# Tuning a helical minibinder against a DUF4440 domain-containing protein

The target is a DUF4440 domain-containing protein from Chloroflexota: MDWVRFMNAGDVERLGSLFMPAAVWIPKDEPALEGWGAISGWFQRVFGSYQYQLSVSDPVVRFAGDWAVESARVLTIVAPLDGTESSTHNGAYTIIWRRRDDELWAIDRYIDDSG

The starting binder has 83 residues: MDEEEEESIIDEIFAAYPDYRRQQESLLDELVELLENGPNSPEFDEVIEKLKKLYQDAIELHHRRRLRRRRRSSGAAAAAARR

The two are predicted to dock like this:
Amino acid sequence: MDWVRFMNAGDVERLGSLFMPAAVWIPKDEPALEGWGAISGWFQRVFGSYQYQLSVSDPVVRFAGDWAVESARVLTIVAPLDGTESSTHNGAYTIIWRRRDDELWAIDRYIDDSG
Amino acid sequence: MDEEEEESIIDEIFAAYPDYRRQQESLLDELVELLENGPNSPEFDEVIEKLKKLYQDAIELHHRRRLRRRRRSSGAAAAAARR
């Protein structure tokens, strides 16, 4: 999965290629991030301080025309770059994909159900 | 607990949650049907909340079962330490 690989690399530019401009990221316990501007700002902040290691299992994908739903379990290891103790989070996510006019799929909505 | 051990325990609990696969598949089928009108309806949001609750309930069951396994595993670990 490309978005997992880019998260694990901390690659904000390549992540940006996967998000719709008006995409919404809904964190579990924080206000929703609306639009790529807000989402990329969050990525820049966290990748400046942390290394992420996501492991996805049992992905389920369903297609409905120009839309798709992806849902999976995810294990996330968040390692501070300053070397302090890592944290481990078990949870799930749901992604709403939209097929663009150029036939590429992009994230319209990311819903984080992590712990 | 190391990463591989914790990951394996979580996989077992999610797989063992009563009717987890059936409920997940049913909710995903509902989401697909609602996506005909895009993801911005209150009905779509309601199904998303049910899916989130399914995942949250499965995680909570895992926590309860992990605590019970630790009590039993402590007894087994003590027996294993005697070899």

The site is mostly strand. The binder's second helix lies over target V60, R62, W67 and V69, and the following loop meets R109. The third helix crosses target A92, I96, I111 and D113, while the first reaches R73 and N90.

All structures and binding changes here are computed, and none has been checked by measurement. Each trial modifies the incumbent, the best design so far.

## Trial 1

We begin with E to Q at position 25, a salt-bridge partner of target R62. Think of this as a neutral edit for predicted binding. Q25 hydrogen-bonds to the same arginine, so the charge seems dispensable. The incumbent stays.

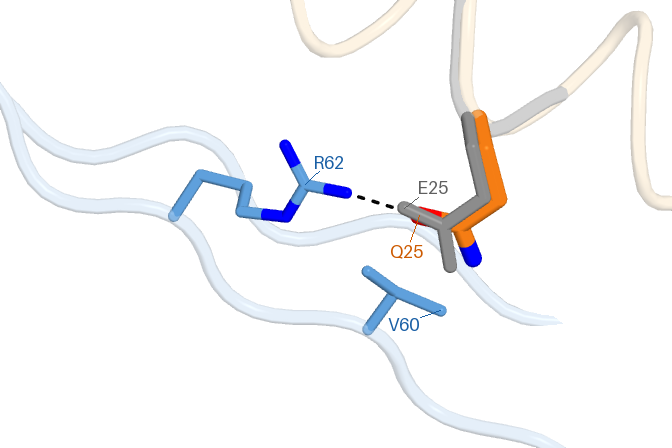
E to Q at position 25 beside target V60 and R62, with the old side chain gray, the new orange and target residues blue. Only one of the repeated predictions is pictured each time, with dashes for its possible hydrogen bonds; the discussion ignores those that don't recur across predictions.

## Trial 2

Next come V to T at position 32, which packs against target R62, and L to D at position 51, which grazes target S71 and T94. Where both are made, predicted affinity slips, and neither is kept. T32 retains the packing. D51 hydrogen-bonds to target T94 but sits near target D113, so repulsion may contribute, as may the loss of hydrophobic character at either position.

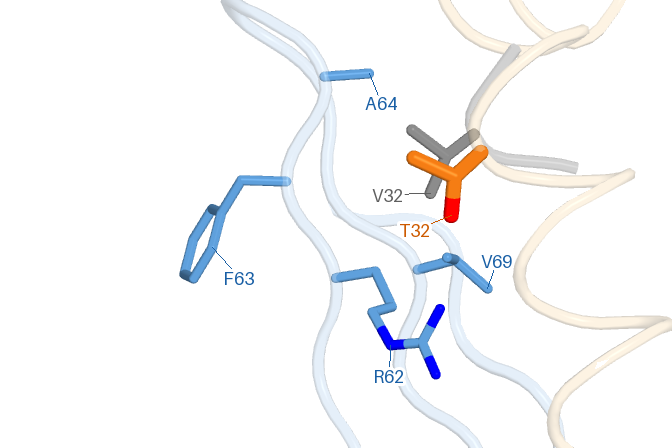
V to T at position 32, with target R62, F63, A64 and V69.

## Trial 3

The mutation is Q to A at position 24, which only brushes target V60. If it were made, binding would be severely compromised, by this prediction. The model cannot place the binder with confidence, a result that so slight a contact does not explain. Q24 stays.

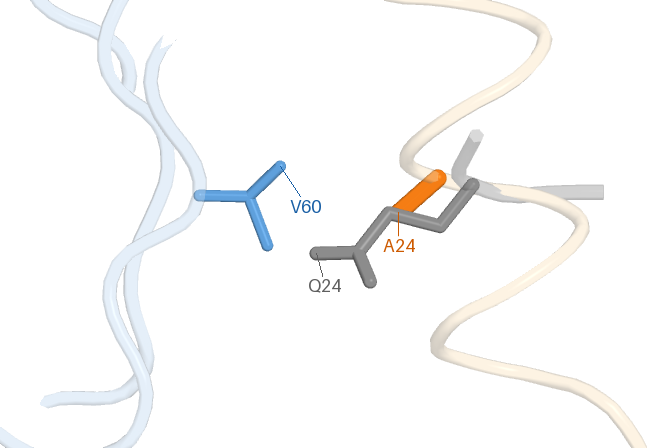
Q to A at position 24, near target V60.

## Trial 4

Now take V to L at position 32, where the valine rests on target R62. Think of this as a predicted upgrade to binding, giving a new incumbent. L32 extends the packing to target F63, A64, A68 and V69. The longer side chain probably fills space that valine leaves open, outweighing a lost salt bridge from binder E25.

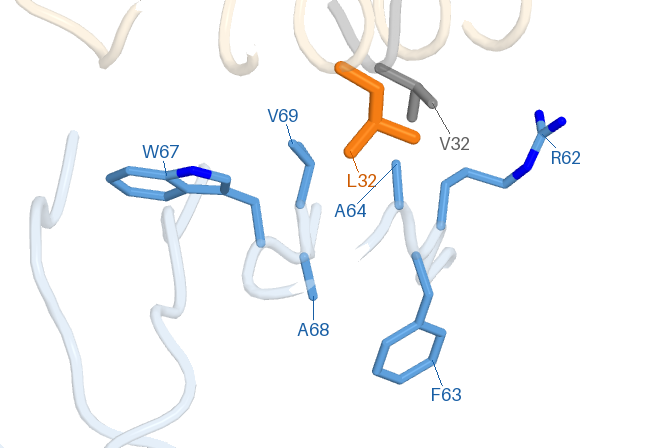
V to L at position 32, among target R62, F63, A64, W67, A68 and V69.

## Trial 5

This trial pairs K to R at position 52 with Y to N at position 55. K52 packs on target D113, while Y55 hydrogen-bonds to target S71 and packs on A92. Where both are made, modelled affinity climbs, and the pair is carried forward.

R52 forms a salt bridge with target D113, packs on I111 and hydrogen-bonds to the backbone of P27 and D112. N55 keeps the A92 contact and hydrogen-bonds to D113. Both offer donors to an oxygen-rich patch, a plausible reason, though the credit cannot be divided.

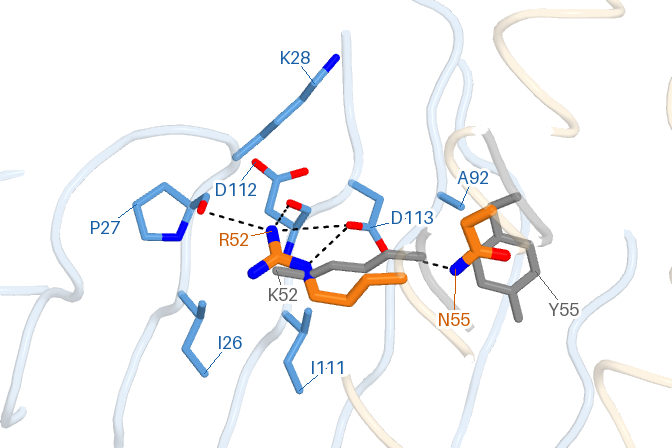
K to R at position 52 and Y to N at position 55, with target P27, A92, I111, D112 and D113.

## Trial 6

We try N to G at position 55, which engages target A92 and D113, and Q to E at position 56, which skims D113. If these were made, binding would probably be badly compromised, so both are dropped. E56 gains a salt bridge to target K28, but G55 makes little contact and binder R52 loses its bridge to D113. Glycine may loosen the helix, and the added acid may repel that aspartate.

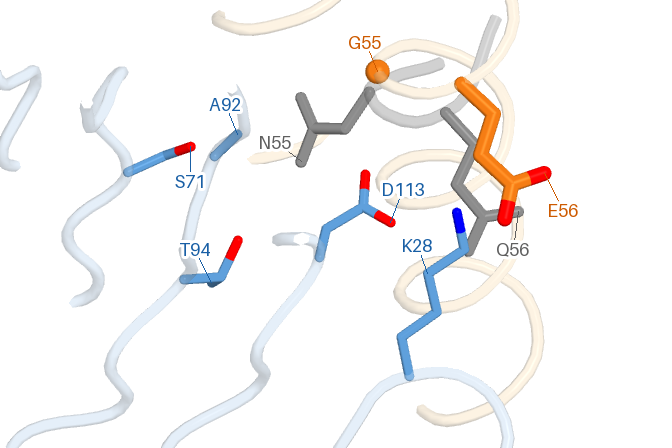
N to G at position 55 and Q to E at position 56, near target K28, A92 and D113.

## Trial 7

Here we have R to F at position 21, which packs on target V60, and D to Y at position 29, which pairs with target R62. Think of the combination as a downgrade to predicted binding; it is discarded. F21 scarcely reaches target D58, and Y29 replaces the salt bridge with a hydrogen bond and packing. These rings may be poor substitutes for charges along a polar edge.

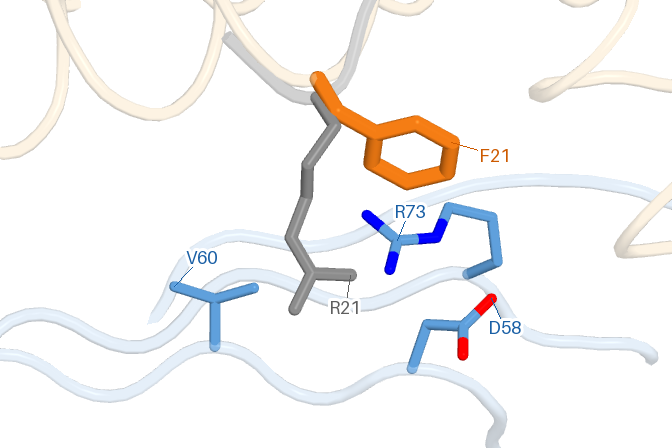
R to F at position 21, with target D58, V60 and R73.

## Trial 8

The mutation is E to Q at position 36, which has no consistent target contact. Where it is made, computed affinity is preserved. Q36 hydrogen-bonds to the backbone of target A64, perhaps gaining little over a bond to water. The incumbent stands.

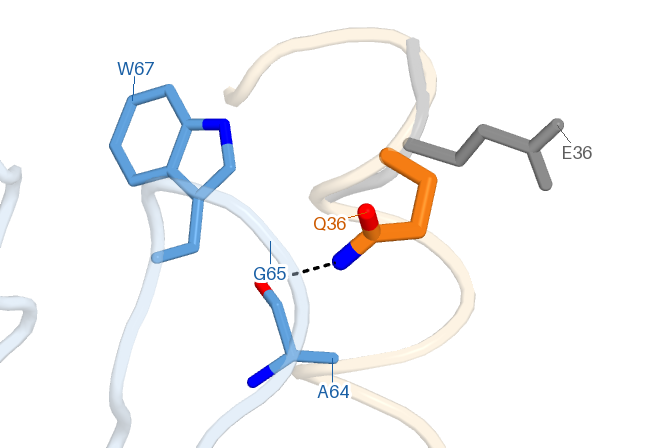
E to Q at position 36, beside target A64, G65 and W67.

## Trial 9

Next are F to L at position 14, which lies against target D58, and I to N at position 59, which lies against target G91. If both were made, binding would probably be improved, and this becomes the incumbent.

L14 makes no lasting contact, while N59 hydrogen-bonds to target R73 and the backbone of D113. Binder N55 gives up its own hydrogen bond to D113. An amide, able to donate and accept, seems suited to this polar spot, but removing the phenylalanine could also matter.

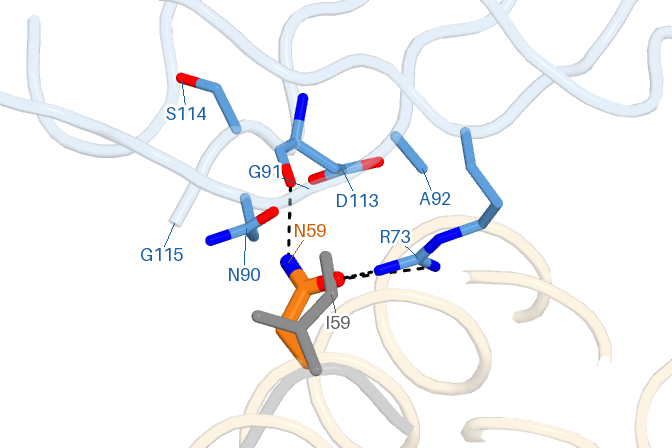
I to N at position 59, with target R73, G91 and D113.

## Trial 10

We combine F to A at position 44, which packs on target I96, with Q to R at position 56, on the fringe of target D113. Think of this as neutral for predicted binding, leaving the incumbent in place. A44 loses contact, while R56 forms salt bridges with target D29 and D113 and hydrogen-bonds to the K28 backbone. A gain may be cancelling a loss.

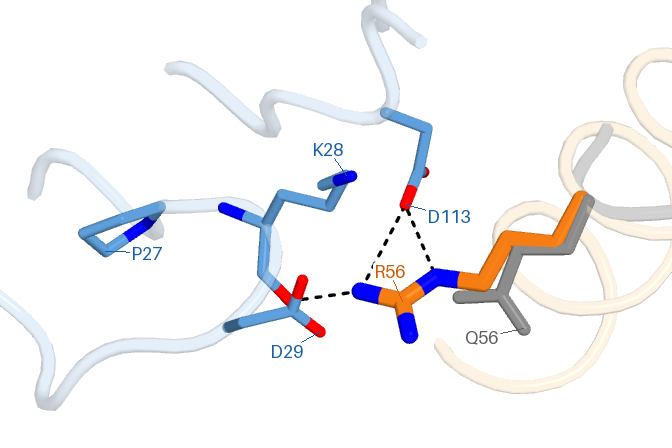
Q to R at position 56, with target K28, D29 and D113.

## Trial 11

The mutations are L to V at position 35 and P to W at position 39. Both original residues pack on target W67, and they make backbone hydrogen bonds to W67 and R109, respectively. Where both are replaced, predicted affinity falls sharply, so neither change survives. V35 still packs on target W67 and I96, and W39 touches I96, but both backbone bonds vanish. The helix end and loop probably need their original shape.

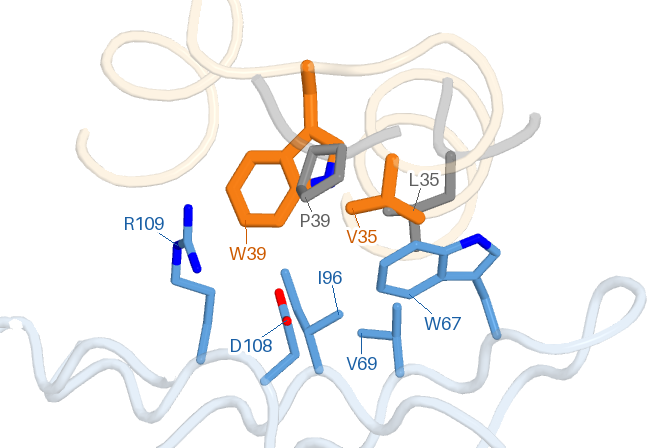
L to V at position 35 and P to W at position 39, near target W67, I96 and R109.

## Trial 12

Now we take I to Y at position 48, which rests on target I111, and Q to E at position 56, still just touching target D113. If these were made, binding would probably be heavily compromised, and they are set aside. Y48 still meets I111, but binder R52 loses that contact and its bond to the target D112 backbone. E56 merely grazes target K28. The ring may crowd R52, although E56 also featured in the large drop of trial 6 and is suspect too.

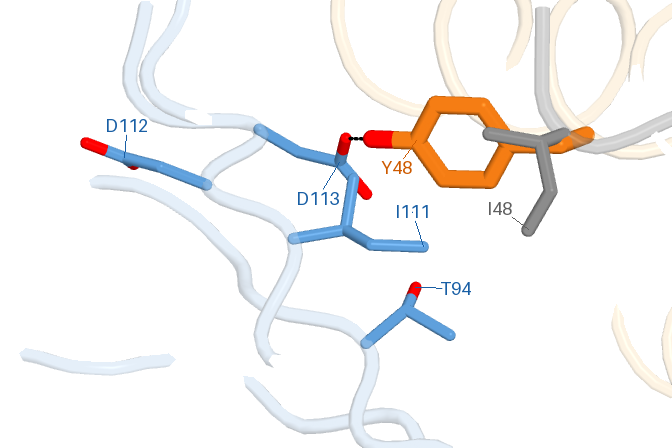
I to Y at position 48, beside target T94, I111, D112 and D113.

## Trial 13

The mutation is A to S at position 58, in faint contact with target R73. Think of it as neutral for modelled binding. S58 hydrogen-bonds to that arginine, which already has partners and may gain little from another. It is not adopted.

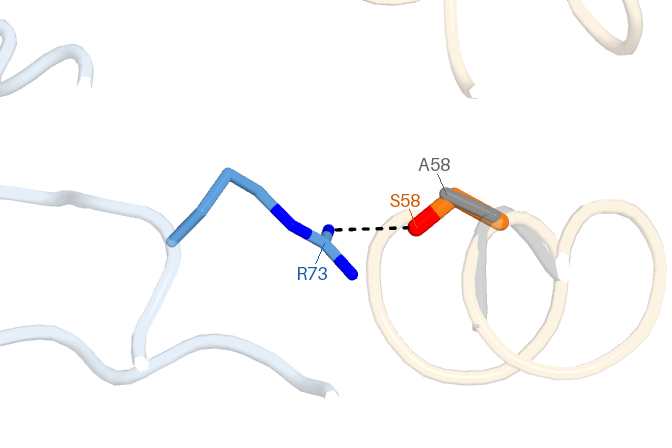
A to S at position 58, next to target R73.

## Trial 14

We pair N to D at position 59, which bonds to target R73 and the D113 backbone, with H to L at position 62, which packs on target N90. Where both are made, predicted affinity holds level, as does the incumbent. D59 gains a salt bridge to R73 but loses the backbone bond, and L62 hardly touches the target. The trades appear to balance.

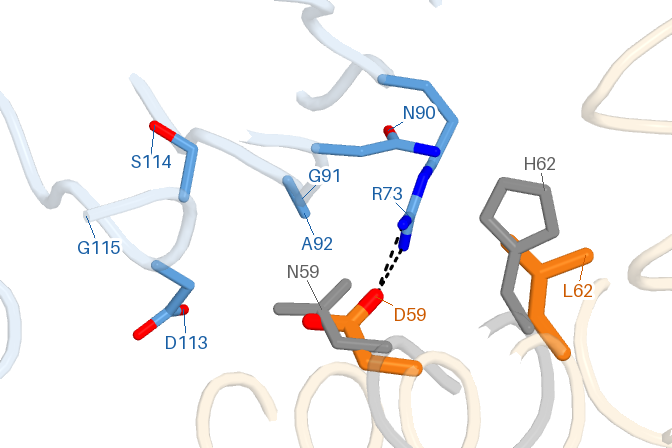
N to D at position 59 and H to L at position 62, with target R73, N90 and D113.

## Trial 15

Here are I to D at position 13, which packs on target R73, and H to R at position 62, which packs on target N90. If both were made, binding would probably be untouched, so the incumbent remains. D13 loses contact, while the binder's new arginine adds a hydrogen bond to N90. Binder L14 and Y20 now pack on R73, possibly compensating.

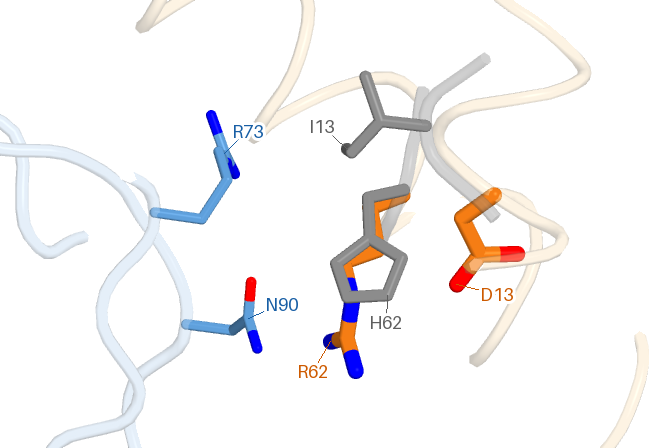
I to D at position 13 and H to R at position 62, near target R73 and N90.

## Trial 16

The mutation is E to L at position 25, which again forms a salt bridge with target R62. Think of it as another neutral edit in the prediction. L25 only skims target V60 and R62, suggesting, as in trial 1, that this bridge contributes little. E25 is retained.

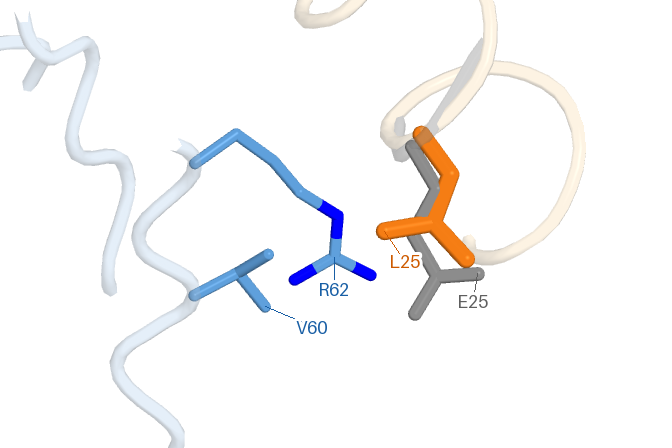
E to L at position 25, beside target V60 and R62.

## Trial 17

We try I to Q at position 9, which brushes target R73 and N90, and F to Y at position 44, which packs on target I96. Where both are made, expected affinity is preserved, and the incumbent is unchanged. Q9 hydrogen-bonds to R73 and N90, but Y44 makes little contact and binder I48 leaves target I111. Lost packing may offset the polar gains.

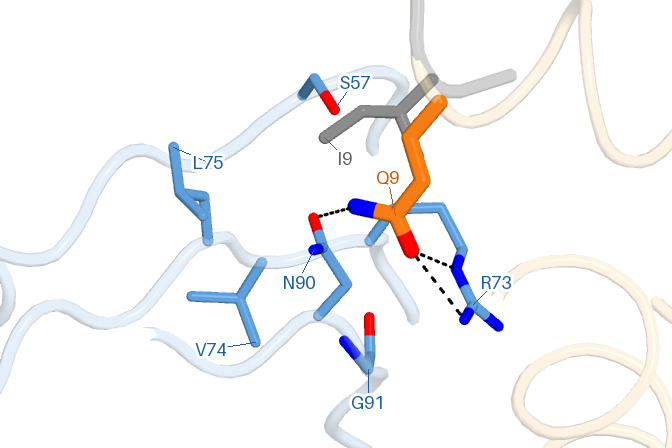
I to Q at position 9, with target R73 and N90.

## Trial 18

The mutation is L to I at position 28, which covers target V60, V69 and S71. If it were made, binding would probably be much the same. I28 keeps V60 and V69 and exchanges S71 for R62, so either aliphatic shape seems to fit. The incumbent keeps L28.

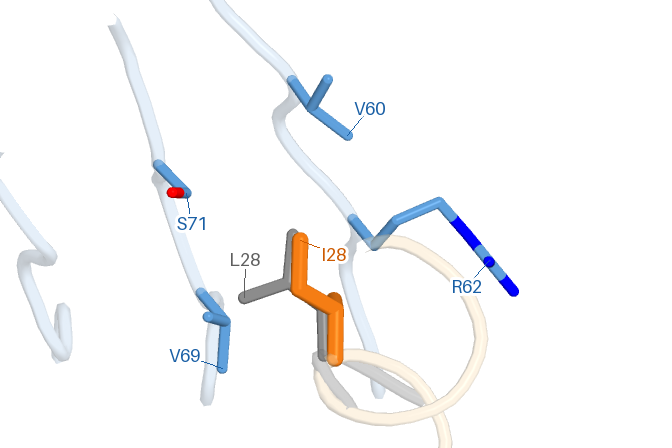
L to I at position 28, over target V60, R62, V69 and S71.

## What this target wants from a binder

The best design is the one from trial 9, carrying L14, L32, R52, N55 and N59. Its predicted binding is far better than the starting binder's, and its interface is modelled with confidence.

Its sequence is: MDEEEEESIIDEILAAYPDYRRQQESLLDELLELLENGPNSPEFDEVIEKLRKLNQDANELHHRRRLRRRRRSSGAAAAAARR

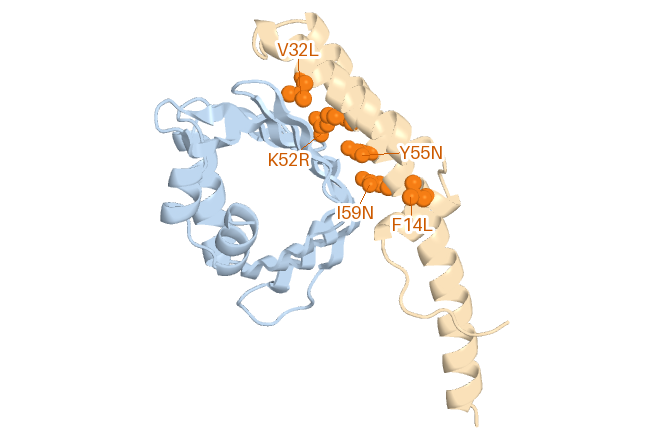
The final complex, with the target pale blue, the binder pale orange and side chains that differ from the start as orange spheres.

The predictions favor aliphatic side chains over the target surface around V60, W67 and V69. Leucine at binder position 32 is the only gain traced to a single mutation, while position 28 accepts leucine or isoleucine. They also favor keeping binder L35 and P39, whose backbones bond to target W67 and R109, and I48 against target I111.

Around target D113 and R73, the preference is for polar side chains: arginine at binder position 52 and asparagine at 55 and 59, each introduced as part of a pair. Position 25 is tolerant, and extra hydrogen bonds from 36 or 58 bring no predicted benefit.

The models argue against alanine at binder position 24. With less certainty, since these came in pairs, they disfavor acids at 51 or 56 near target D113, threonine at 32, valine at 35, glycine at 55, and aromatic rings at 21, 29, 39 or 48.